# A nanobody interface on an opine dehydrogenase domain protein

The target was a bacterial opine dehydrogenase domain-containing protein, of which the sequence used here may be a single domain. Its binding site was a largely helical surface bordered by loops.

Target sequence: MNPIVHPPGVLLNAGRVERSRGEFYFYEEGVTPGVVKVIEGLDRERLALGAAYGIALTPVAEGFAKAGFGPRGDLWSVINGSRMLTALRAPGQLDTRWLTEDIPYGLATWTALAEKIGVEMPVARSLIALGSALLGRDFEAERRDLRALGIDNLPVESLARYLETGGKE

Starting binder, a nanobody (VHH) of 115 residues: QVQLQESGGGLVQAGGSLRLSCAASGSVSSKAIWTWYRQAPGKQREWVATMVNTGAIAYASSVEGRFTLSRDNAKNTVYLQMNSLKPEDTAVYYCNLYQGILDYWGQGTQVTVSS

Computed backbone of the complex, before any changes:
């Protein structure tokens, strides 16, 4: 699960996913400079949320580089320098776990945390609304309950995991 | 629109200190997020520190304990106090302001730390 990259990438390529049934390389062809700007804005919102909770999250581009996907650098450079990422195919349909898990369990959980402490996440909220409209689902309602997760009392390392992955996997 | 101007860079010996400033001309939102990045020659941009609207701050592990981010809301300015500087801190330092879903960037200020 990668809520920073998958929802913006799929949503901003939604027509191509449907028309081609995923017959394109997701990162090489779909995550273009304009899409990267949206991802970087979302990532800034995630970093700000982490800072508000006292957590120094790693920018997504640095995380990709540390995981060995590509050279250290900005997001566009890391993606386009990665043999593994540039070979990855797009999902064959919009009803994909890249939306149906990453939005409710990633983005919507993040915006709920942000709301409690006064951090705004307008790109995240826009992606949640767009995904909900595209799939005819209320992803805000499908998010994990913060009290059921115990997020308010989680150790810093567990909260950082939720802010990286949405707590899934 | 917002324009950012970094200042305070220069040449300093290892172990020294510098204070960088980033001043915004124009309207700065109370929800703005301020970030410092740096880029050394031949390397990619590296995140340094972020301050959010609540005043909470996060630092990269490479600078934590040595760098301090602060702000003066009356002047729409953030400061990066850099202590115990190392040659590895040599880079162009960039200020970023995120507000209204847009990023605003300064031109950068050069910091050079000699051994």
């Amino acid at each position: 699960m990668n809520p920073i990259v998958h929802p913006p990438g799929v949503l901003l390529n939604a027509g191509r996913v449907e028309r081609s049934r995923g017959e394109f390389y997701f990162y090489e062809e779909g995550v273009t400079p304009g899409v990267v700007k949206v991802i970087e804005g979302l990532d800034r919102e995630r970093l700000a949320l982490g800072a508000a909770y006292g957590i120094a999250l790693t920018p997504v581009a640095e995380g990709f580089a540390k995981a060995g996907f590509g050279p250290r650098g900005d997001l566009w450079s890391v993606i386009n320098g990665s043999r593994m990422l540039t070979a990855l195919r797009a999902p064959g349909q919009l009803d994909t776990r890249w939306l149906t898990e990453d939005i409710p369990y990633g983005l919507a959980t993040w915006t709920a945390l942000a709301e409690k402490i006064g951090v705004e996440m307008p790109v995240a909220r826009s992606l949640i609304a767009l995904g909900s409209a595209l799939l005819g689902r209320d992803f805000e309602a499908e998010r994990r309950d913060l009290r059921a997760l115990g997020i308010d009392n989680l150790p810093v390392e567990s909260l950082a995991r939720y802010l990286e992955t949405g707590g899934k996997e | 629109q917002v324009q950012l101007q970094e200042s305070g860079g220069g040449l300093v010996q290892a172990g020294g200190s510098l204070r960088l400033s980033c001043a915004a001309s124009g309207s700065v939102s109370s929800k703005a997020i301020w970030t410092w990045y740096r880029q050394a020659p031949g390397k990619q941009r590296e995140w340094v520190a972020t301050m959010v609207n609540t005043g909470a701050i996060a630092y990269a592990s490479s600078v934590e304990g040595r760098f301090t981010l602060s702000r003066d809301n009356a002047k729409n300015t953030v400061y990066l106090q850099m202590n115990s500087l190392k040659p590895e801190d040599t880079a162009v330092y960039y200020c970023n302001l995120y507000q209204g879903i847009l990023d605003y960037w300064g031109q950068g200020t050069q910091v050079t730390v000699s051994s």

Residues were numbered sequentially along each chain, without an antibody numbering scheme. All structures and outcomes were computational predictions, and none was verified by experiment.

In the starting model, the binder's three complementarity-determining regions (CDRs) met a target helix bearing the charged R44 and E45, followed by a patch of alanines, A48, A51 and A52. CDR3 covered the charged end, CDR1 and CDR2 lay against the alanines, and framework residues reached the neighbouring loops. Each mutant was made from, and compared with, the best design so far, called the current lead.

## CDR1 and the helix face

The first mutant, I33M, scored about level with the starting design, which remained the current lead. Binder I33 rested against target A48, and the more flexible methionine did the same. Elsewhere, binder R45 came close to the like charge of target R44. Methionine appeared able to supply the nonpolar contact at this position, but it offered no net advantage.

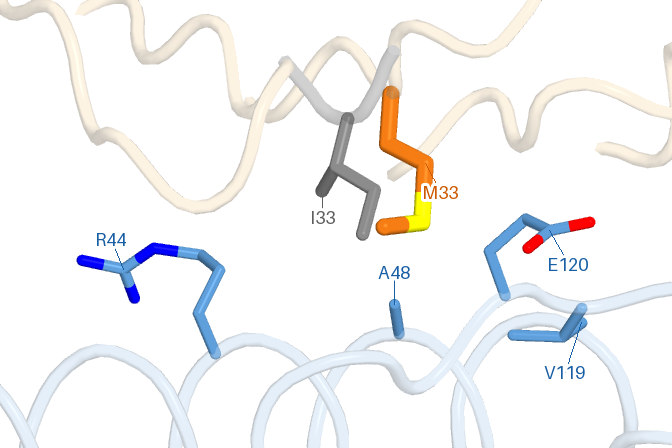
The I33M substitution, with the old side chain in gray, the new one in orange, and target R44, A48, V119 and E120 in blue. Throughout, dashed lines are the polar contacts of just the one model drawn; the text counts only contacts that most of the models share.

With T35R, predicted affinity decreased, and threonine was retained. Binder T35 had made no consistent contact with the target, and the mutant could not be placed on the target with confidence. A long, positively charged side chain may have crowded the interface or been repelled by target R44.

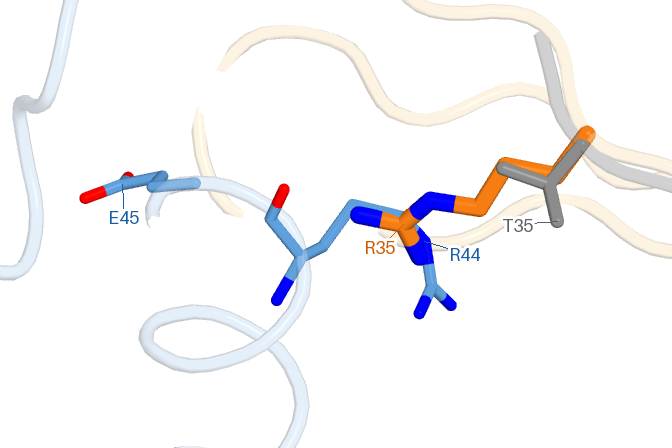
T35R overlaid on the earlier design's pose, with target R44 and E45.

## CDR2 and the alanine patch

A58S scored below the current lead and was set aside. The methyl group of binder A58 had nestled against target A51 and A56, whereas the serine mutant gave no reliable binding geometry. A hydroxyl group is costly to bury without a hydrogen-bond partner, which may explain why it did not suit these nonpolar neighbours.

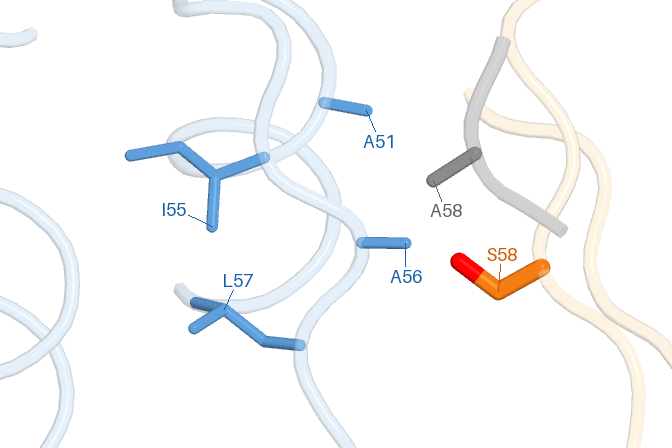
A58S beside target A51, I55, A56 and L57.

Predicted affinity also decreased with A56I, which was not kept. Binder A56 had lain against target A52, but with isoleucine the arrangement of the complex became uncertain. An alanine-rich helix face offers little recess for a branched side chain, so the added bulk probably held the loop away.

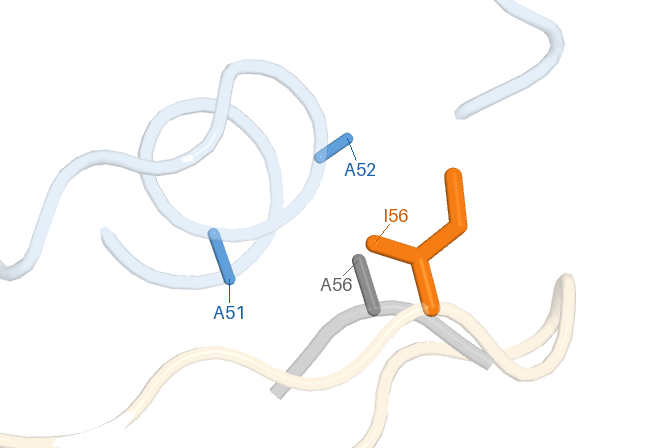
A56I facing target A51 and A52.

A56G scored far above the starting design and became the current lead. Where alanine had pressed on target A52, glycine only grazed A51 and A52, and the salt bridge from binder K31 to target E120 was lost as well. The contacts alone therefore did not explain the gain. Removing the methyl group may have relieved crowding, or glycine may have allowed a backbone conformation that seated CDR2 better.

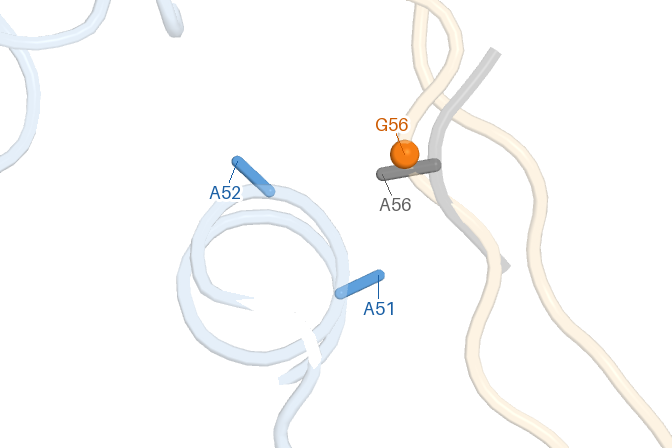
A56G facing target A51 and A52.

G56Y decreased predicted affinity sharply, so glycine stayed. Its light touch on target A51 and A52 gave way to a complex that could not be modelled with confidence. As with isoleucine, the likely difficulty was a lack of room between loop and helix.

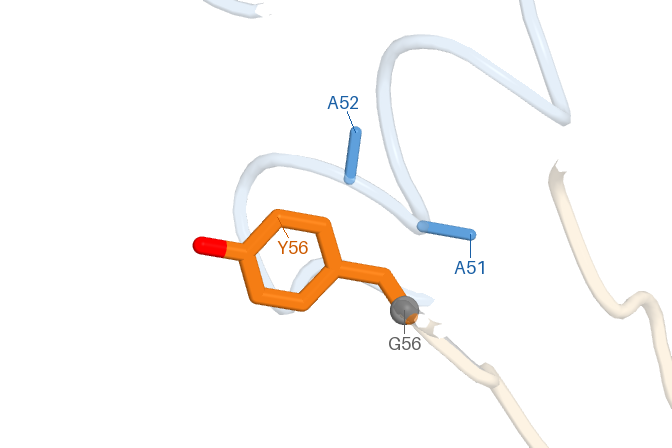
G56Y alongside target A51 and A52.

## CDR3 and target R44

The D103N mutant scored far below the current lead and was discarded. Binder D103 had lain against target R44 and formed a salt bridge with it, while the mutant had no well-defined placement. Asparagine is nearly the same size and shape as aspartate but is neutral, so the comparison pointed to the negative charge as the important feature.

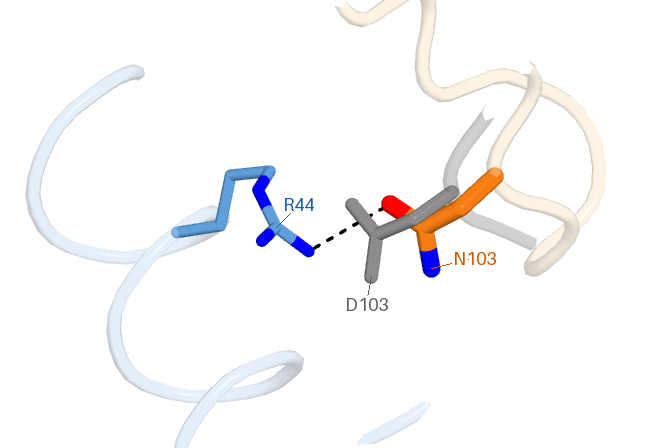
D103N opposite target R44.

N96D left predicted affinity essentially unchanged, and asparagine was retained. Binder N96, hydrogen-bonded to target R44 in the starting model, only brushed it in the current lead. Aspartate formed a salt bridge with that arginine, and a backbone hydrogen bond also appeared between binder I57 and target A51. Because R44 was already paired with binder D103, another carboxylate may have gained only enough to repay the cost of shedding its water.

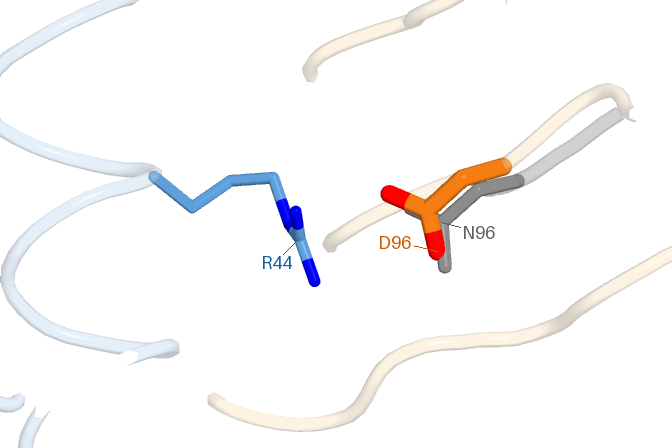
N96D opposite target R44.

## Binder positions 56 and 96 along the helix

G56S, in CDR2, scored below the current lead and was not adopted. Serine made firmer contact with target A52 than glycine had, and binder N53 regained a hydrogen bond to the backbone of target G118 that had been present at the start. These additions evidently did not make up for replacing glycine, which suggested that even a small side chain disturbed the fit of the loop.

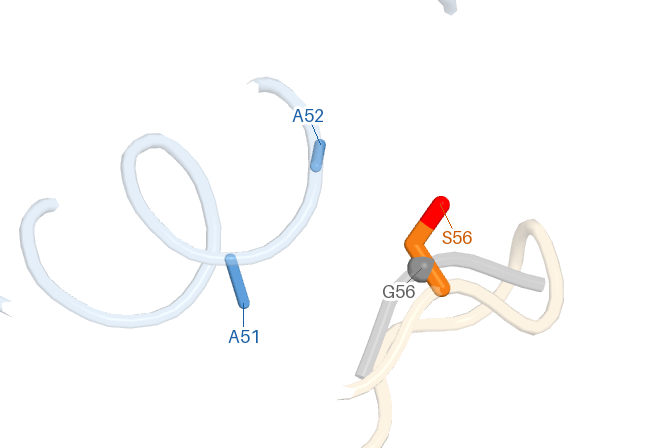
G56S next to target A51 and A52.

G56N brought a large decrease in predicted affinity, and glycine was again kept. No dependable model showed what replaced its glancing contact with target A51 and A52. Asparagine tolerates some of the unusual backbone angles open to glycine, so the result hinted that space mattered here as well as conformation.

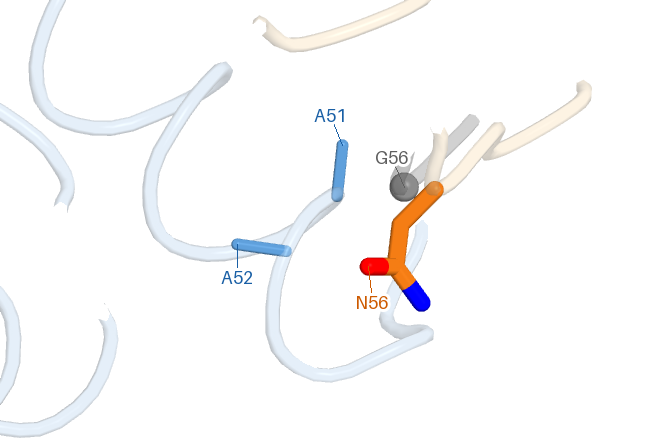
G56N next to target A51 and A52.

In CDR3, N96W scored far below the current lead and was dropped. Asparagine had made only marginal contact with target R44, and the tryptophan mutant found no convincing position on the target. Since the similarly sized aspartate had been tolerated, the bulky indole ring probably overfilled the space beside the arginine.

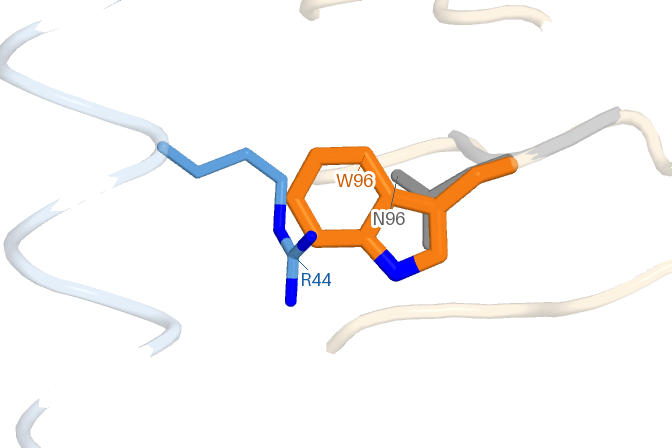
N96W overlaid on the earlier design's pose, with target R44.

## Nonpolar side chains across the loops

Predicted affinity increased with I101V, and A56G/I101V became the current lead. Binder I101, in CDR3, had sat against target P122 and V123, and valine kept the same partners. The contacts thus offered no clear explanation. Valine retains the branched, nonpolar character of isoleucine with one carbon fewer, and it may have fitted this surface with less strain.

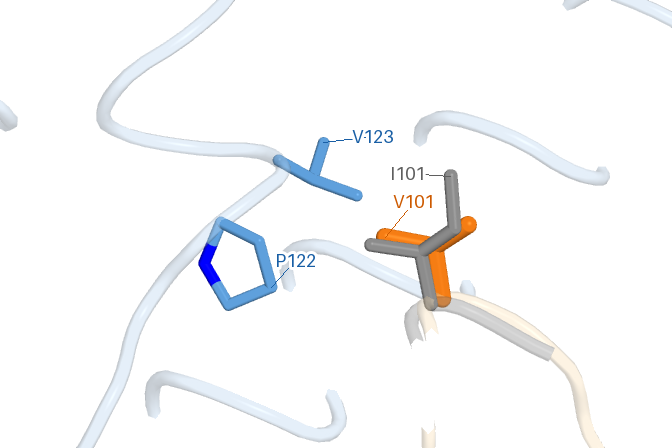
I101V against target P122 and V123.

V52F, in CDR2, scored far below the new lead and was not carried forward. Binder V52 had fitted against target A48 and A52, whereas the phenylalanine mutant could not be positioned reliably. Both side chains are hydrophobic, so size and shape were the likely causes, with the ring too large for the gap above the alanines.

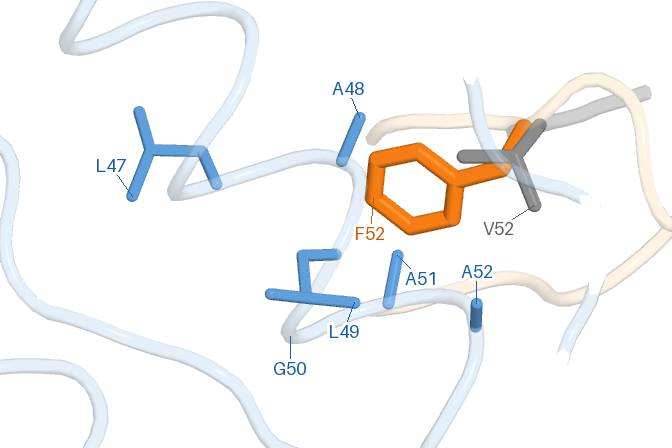
V52F overlaid on the earlier design's pose, with target residues L47 through A52.

With I33L, in CDR1, predicted affinity decreased greatly, and isoleucine stayed. Leucine still contacted target A48, as isoleucine had, but binder T50 lost its contact with target A51. Unbranched methionine had been tolerated here, so leucine's branch at the gamma carbon may have fitted poorly and shifted the neighbouring packing.

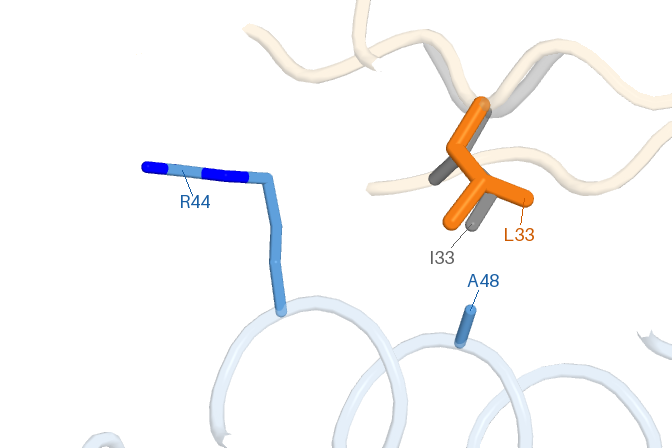
I33L near target R44 and A48.

I57M, in CDR2, scored above the current lead and replaced it. Binder I57 had scarcely reached target A51, whereas M57 formed a backbone-to-backbone hydrogen bond with it. Because this bond used only main-chain atoms, the side chain presumably acted indirectly, perhaps letting the backbone settle closer once the beta branch was gone. The same bond had appeared with N96D without a net gain, so it may not have been the whole explanation.

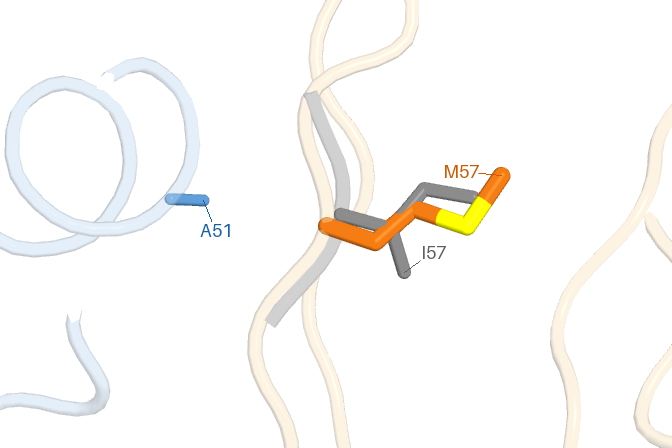
I57M beside target A51.

## The interface as a whole

The best design overall was A56G/I57M/I101V. It scored far above the starting nanobody, and its interface was predicted with confidence.

Final sequence: QVQLQESGGGLVQAGGSLRLSCAASGSVSSKAIWTWYRQAPGKQREWVATMVNTGGMAYASSVEGRFTLSRDNAKNTVYLQMNSLKPEDTAVYYCNLYQGVLDYWGQGTQVTVSS

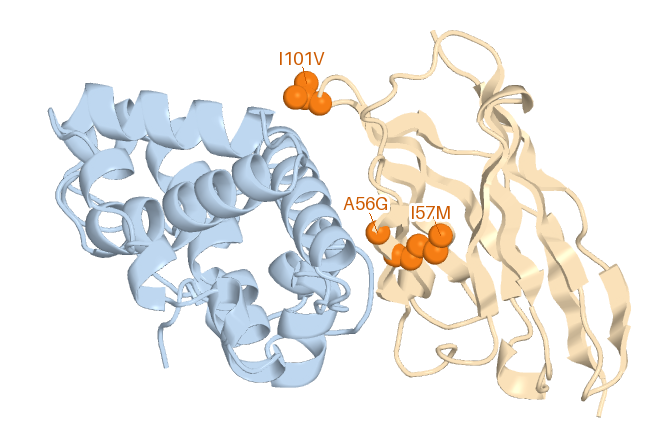
The final complex, with the target in pale blue, the binder in pale orange, and the side chains that differ from the start as orange spheres.

At the charged end of the target helix, the predictions favored a negative charge at binder position 103 to pair with target R44, and a compact polar residue, asparagine or aspartate, at 96. In the final model, binder N96 and Y37 hydrogen-bonded to that arginine, while binder Y98 lay along it and hydrogen-bonded to target E45 and the backbone of G41. Around the edges, binder W47 covered target A56 and P59, binder Q44 met target R72 and G73, and binder K31 rested on target E120. These edge residues and the two tyrosines were never varied, so their preferences remained untested.

Over the alanine patch, the predictions favored a close fit with modest side chains: isoleucine or methionine at binder position 33, valine at 52, alanine at 58 and, above all, glycine at 56. Methionine was preferred to isoleucine at 57, where the backbone bonded to target A51, and valine was preferred at 101, against target P122 and V123. The changes to avoid, by the same predictions, were adding a side chain at 56, placing a large aromatic ring at 52 or 96, introducing leucine at 33, arginine at 35 or serine at 58, and removing the charge at 103.